# Fitting a nanobody to an S4 domain protein

The surface this nanobody covers is a patchwork of helix, strand and loop, including the target's N-terminal tail. Much of it is hydrophobic, with polar side chains scattered through it. The target is an RNA-binding S4 domain-containing protein from Sphingorhabdus sp.

Target sequence: MPMTAIRIDKLLFFLRIAKSRSLAHSWTYEGHIRVNGRRIEKGSAAVCIGDIVTLPQGEGVLTFKLLAMPLRRGPAIEAKACYQLID

Starting nanobody: QVQLQESGGGLVQPGGSLRLSCSASGSISLNLLRGWYRQALGKQRELVANIFITGTINYIDSVKGRFTISRDNAKNMVYLQMNSLKPEDTAVYFCNAVIISAENPSYSNAYWGQGTQVTVSS

Residues are numbered sequentially along each chain, without an antibody numbering scheme. Every structure and outcome here is a computed prediction, untested by experiment.

At the start, the binder's CDR2 lies against the target helix carrying I77, E78, A81 and C82. CDR3 reaches target L67 and Q84, while the framework covers the tail, I49, M69 and L71. Each variant is built from the best design so far, the parent, and its replacements carry forward only if it improves on that parent.

## T54N

Does T54N improve predicted binding? No, it is a large regression. In the parent, CDR2's T54 hydrogen-bonds to target E78, but the variant cannot be placed reliably on the target. Asparagine can also donate hydrogen bonds, so the trouble may be its longer reach beside the helix.

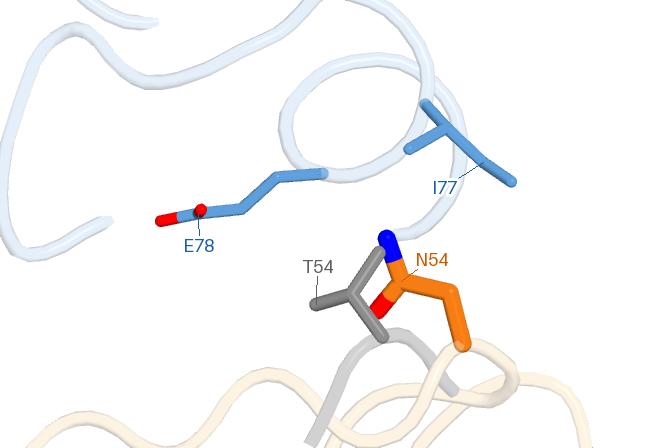
T54N near target I77 and E78, with the old side chain gray, the new one orange and target residues blue. Each close-up shows one of several predicted models, with close polar atoms joined by dashes; the text goes by what most predictions agree on, which may be fewer bonds.

## N109V and A110V

Do N109V and A110V undermine what the parent does well? No, predicted binding keeps pace. In CDR3, V110 rests against target L67 as alanine does, while position 109 loses its faint touch on L67 and Q84. The binder shifts, gaining contacts with target I77, E78 and R72 but losing framework contacts with I49, M69 and T4. These changes plausibly cancel, and the parent stays.

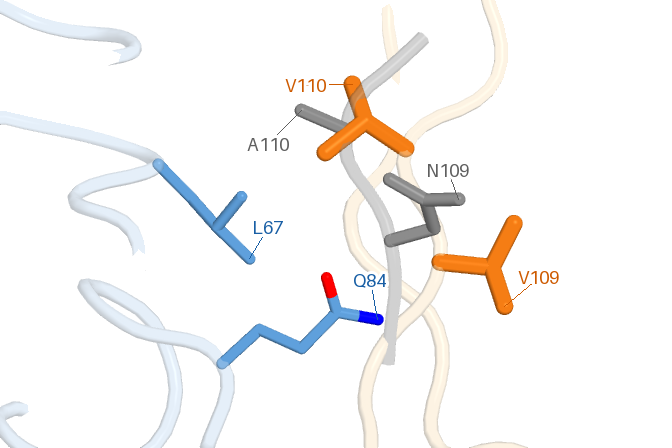
A110V and N109V with target L67 and Q84.

## V98W

Is it true that V98W would impair recognition? True, and the predicted loss is large. CDR3's compact V98 nestles against target L67 and A81, whereas the tryptophan variant finds no dependable placement. The double ring is probably too bulky for that space.

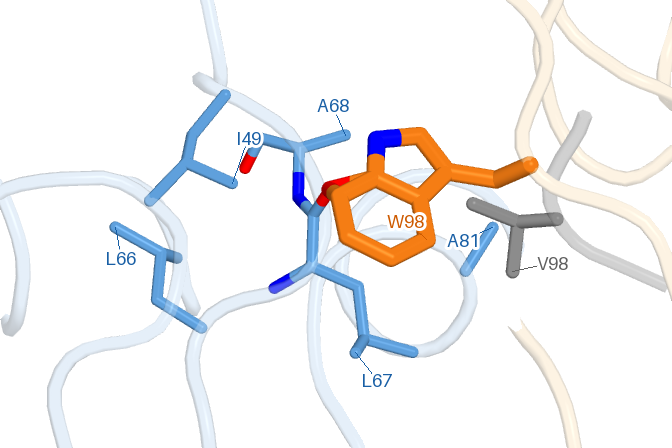
V98W among target I49, L66, L67, A68 and A81.

## F52H

Is F52H an improvement? No, predicted binding falls sharply. CDR2's F52 lies across target E78, A81 and C82, and with histidine the complex becomes uncertain. A smaller, more polar ring likely makes a poor cover for this stretch of helix.

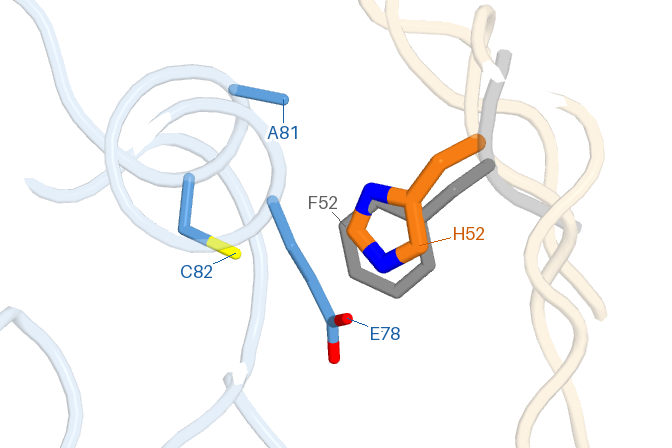
F52H beside target E78, A81 and C82.

## F52E

Does F52E undercut the parent's modelled binding? Yes, severely. The phenyl ring's contacts with the helix give way to an unresolved binding position. Glutamate would bring a negative charge close to target E78 while removing hydrophobic cover from A81 and C82, and either could hurt.

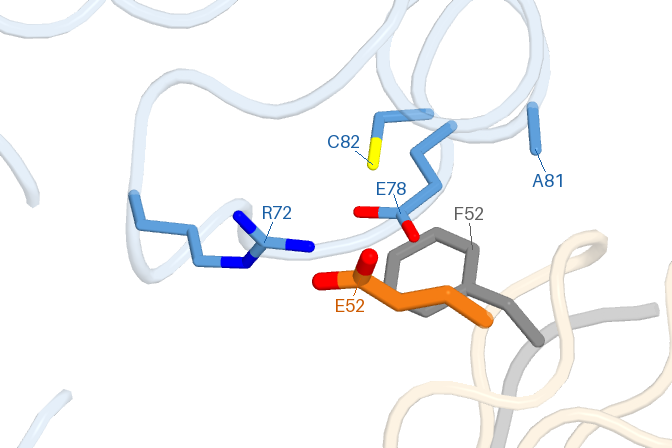
F52E laid onto the parent's pose, with target R72, E78, A81 and C82.

## F52K

Would F52K impair recognition? Yes, the prediction is far worse, again without a trustworthy pose. Lysine might in principle pair with target E78, but it lacks the flat face that F52 presents to the helix. With both charges faring badly, the position seems to need nonpolar surface.

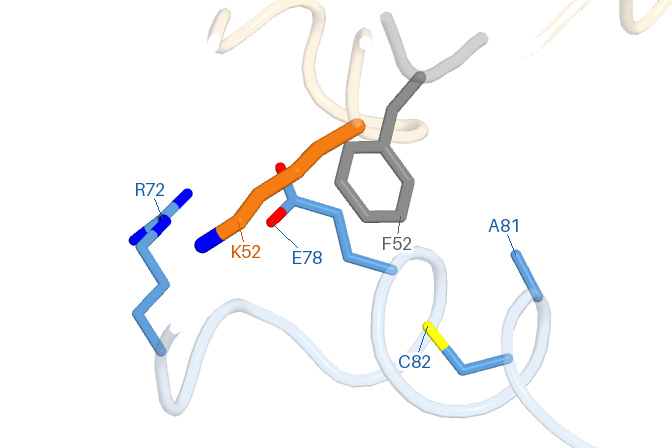
F52K overlaid on the parent's pose, near target R72, E78, A81 and C82.

## S108A

Does S108A improve binding? No, the prediction is neither better nor worse, so the parent stays. This CDR3 residue hydrogen-bonds to target Q84 through its backbone, which alanine does equally well. The serine hydroxyl appears dispensable here.

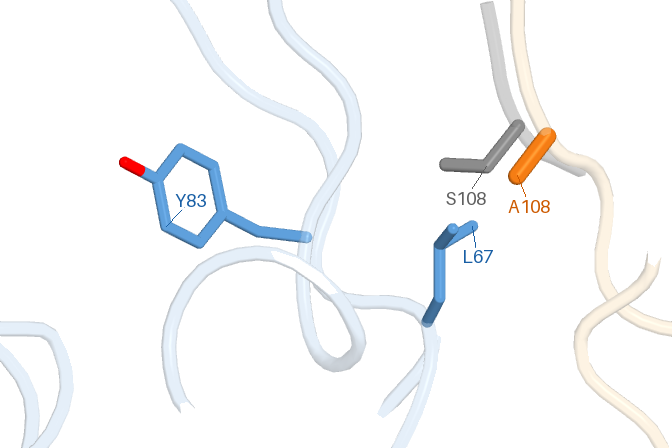
S108A with target L67 and Y83.

## T56N

Does T56N weaken the parent's predicted hold? Yes, greatly. CDR2's T56 hydrogen-bonds to target E78, and the asparagine variant has no convincing placement. As at position 54, a longer amide may crowd the loop or change its shape.

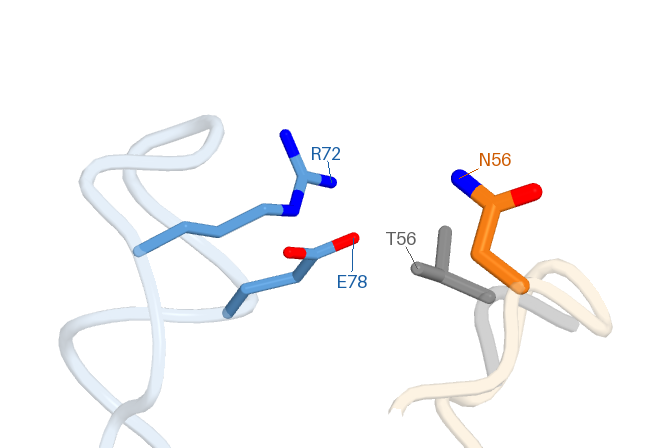
T56N superimposed on the parent's pose, with target R72 and E78.

## F52L and Y59F

Is it true that F52L with Y59F would impair recognition? True, predicted binding drops steeply. In the parent's CDR2, F52 covers the helix and Y59 only grazes target L71, but the variant's position is uncertain. Losing the ring at 52 is the likelier cause, though this pair cannot separate the two replacements.

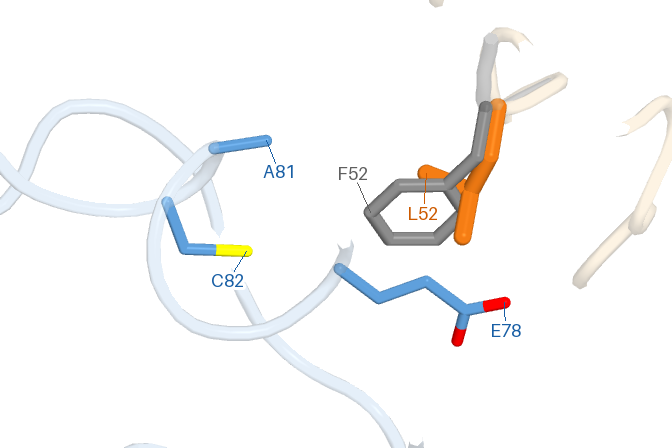
F52L laid onto the parent's pose, beside target E78, A81 and C82.

## I53L and N58D

Do I53L and N58D add up to an improvement? No, they bring a large predicted regression. The parent's CDR2 sets I53 against target I77 and N58 against L71, while the variant yields no reliable complex. Altered branching at 53, a charge beside the target's leucine, or both could be responsible.

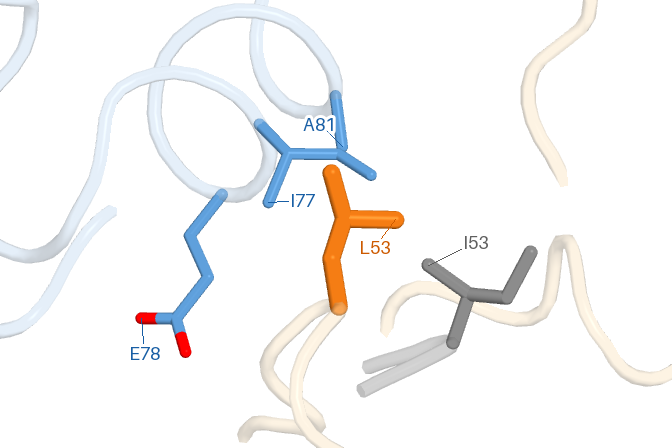
I53L overlaid on the parent's pose, with target I77, E78 and A81.

## S108Y

Does S108Y undermine the parent? Yes, predicted binding is worse. Tyrosine keeps the backbone bond to target Q84 and adds contact with K80 and A81, and binder N50 gains a hydrogen bond to the backbone of target M69. However, binder I53 leaves target I77, suggesting that the ring is accommodated at CDR2's expense.

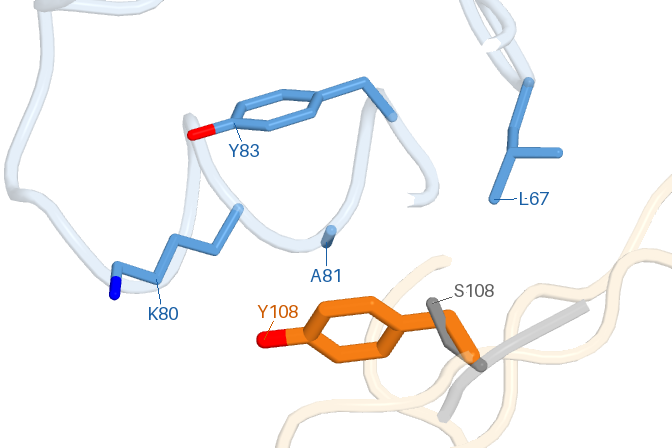
S108Y among target L67, K80, A81 and Y83.

## L32V

Would L32V impair recognition? Yes, it is predicted to. This CDR1 position meets target A81 with either side chain, and CDR3 even gains hydrogen bonds to target D87 and the Y83 backbone. The contacts do not explain the decline, though the shorter valine may fill the space less snugly.

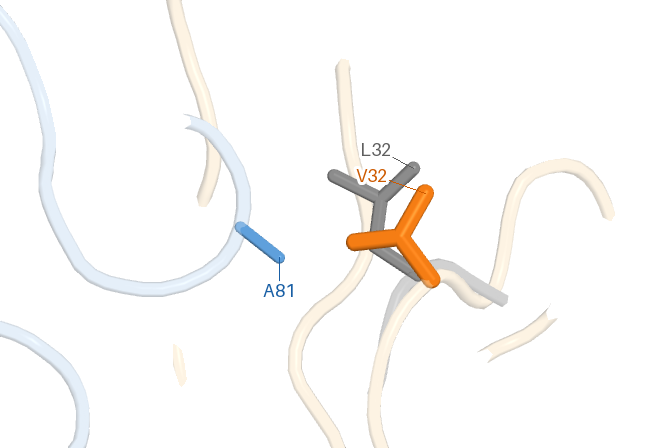
L32V next to target A81.

## T54S and I57T

Do T54S and I57T improve binding? Yes, the prediction improves, and this variant becomes the parent. In CDR2, S54 makes no lasting target contact, and position 57 makes none before or after. The hydrogen bonds from binder positions 54 and 56 to target E78 disappear, as does F52's contact with C82. Meanwhile, binder L33 reaches target A68, and Q44 reaches P2 and M3.

Neither replacement can take sole credit. Still, the E78 bonds look expendable, which fits the idea that asparagine's shape causes the earlier losses.

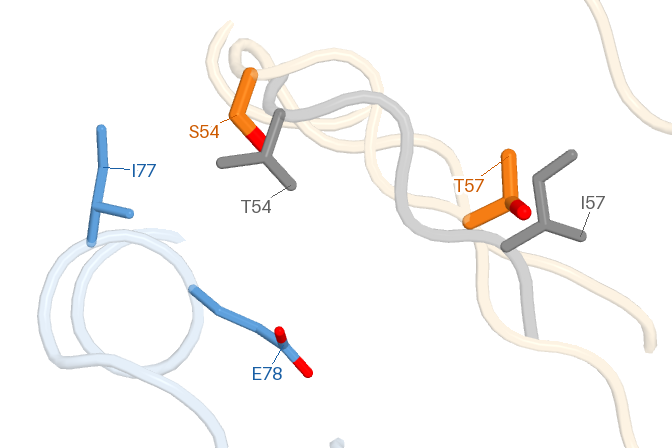
T54S and I57T with target I77 and E78.

## F52Y and N109S

Do F52Y and N109S erode what the new parent does well? Yes, the predicted setback is large. Y52 still lies against target E78 and A81, and S109 brushes L67 as asparagine does. Elsewhere, binder L33 loses target A68, and R45 loses its backbone bond with P2 and its contact with M3. The added hydroxyl may nudge the binder out of place, but N109S could also contribute.

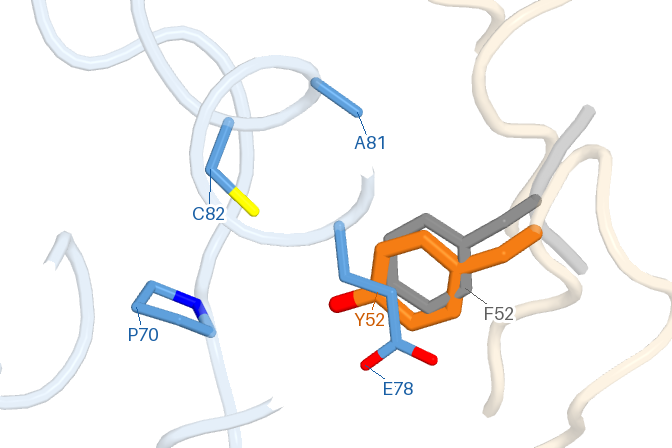
F52Y with target P70, E78, A81 and C82.

## T56G and Y107K

Is it true that T56G with Y107K would impair recognition? True, predicted binding is far weaker. Glycine gives up T56's slight contact with target R72 and E78, and lysine fails to replace Y107's packing against target Q84. Binder S108 now leans on Q84 but loses its backbone bond there, and I53 loses target I77. Both CDR2 and CDR3 thus give up contacts, and this variant alone cannot apportion blame.

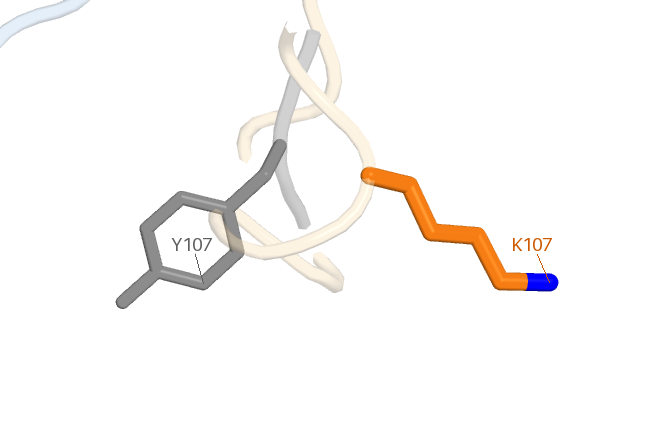
Y107K with the old binder laid onto the new pose, and no target residue close enough to draw.

## T56G

Is T56G alone an improvement? Yes, predicted binding improves, and it carries forward. Where threonine skims target R72 and E78, glycine skims only E78, and binder S54 now settles against target I77. Removing the side chain may let CDR2 sit more comfortably on the helix. This also points to Y107K as the damaging half of the previous pair.

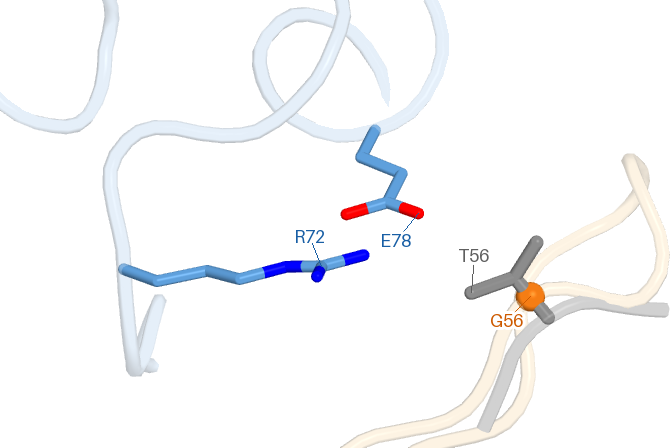
T56G near target R72 and E78.

## N31I

Does N31I undermine the parent? No, it builds on the parent's predicted binding and is kept. Neither side chain at this CDR1 position touches the target consistently, although framework Y37 gains packing against target M69. The benefit may come indirectly through loop shape, but the contacts leave it unexplained.

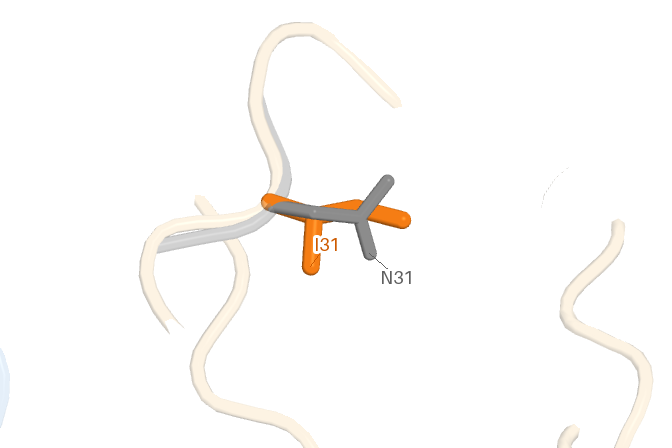
N31I, with no target residue near enough to draw.

## The resulting design

The best design overall carries N31I, T54S, T56G and I57T. It is predicted to bind far better than the start, with a confidently modelled interface.

Final nanobody: QVQLQESGGGLVQPGGSLRLSCSASGSISLILLRGWYRQALGKQRELVANIFISGGTNYIDSVKGRFTISRDNAKNMVYLQMNSLKPEDTAVYFCNAVIISAENPSYSNAYWGQGTQVTVSS

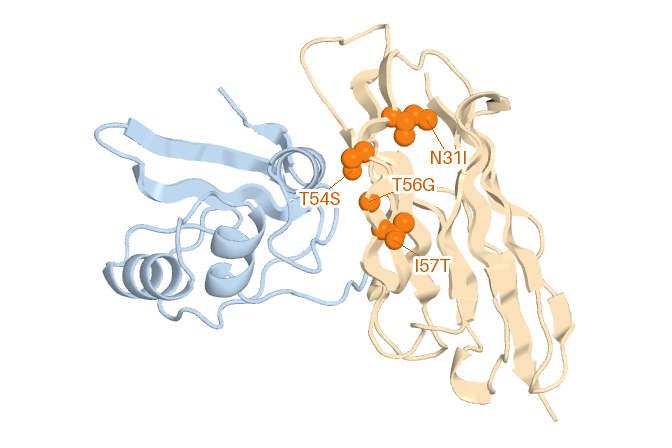
The final complex, with the target pale blue, the binder pale orange and side chains that differ from the start as orange spheres.

## What this target wants

The predictions favor hydrophobic cover for the target's helix. Phenylalanine at binder position 52 lies over E78 and A81, and every variant replacing it fares much worse, although leucine and tyrosine appear only in pairs. Binder I53 meets target I77, while L32 and L33 meet A81. Nearby, small residues are favored, with serine at 54 and glycine at 56, even without hydrogen bonds to E78.

In CDR3, the models favor compact nonpolar side chains at 98 and 110 against target L67, tyrosine at 107 against Q84, and a small residue at 108 whose backbone bonds to Q84.

The framework carries much of the remaining modelled interface, though no variant replaces its residues. Binder Y37, L47, I60 and W112 supply aromatic and aliphatic surface for target M3, I49, M69 and L71, while Q44 and R45 hold the tail, R45 partly through backbone hydrogen bonds.

The predictions argue against charge or histidine at binder position 52, asparagine at 54 or 56, large rings at 98 or 108, lysine at 107, and shortening L32 to valine.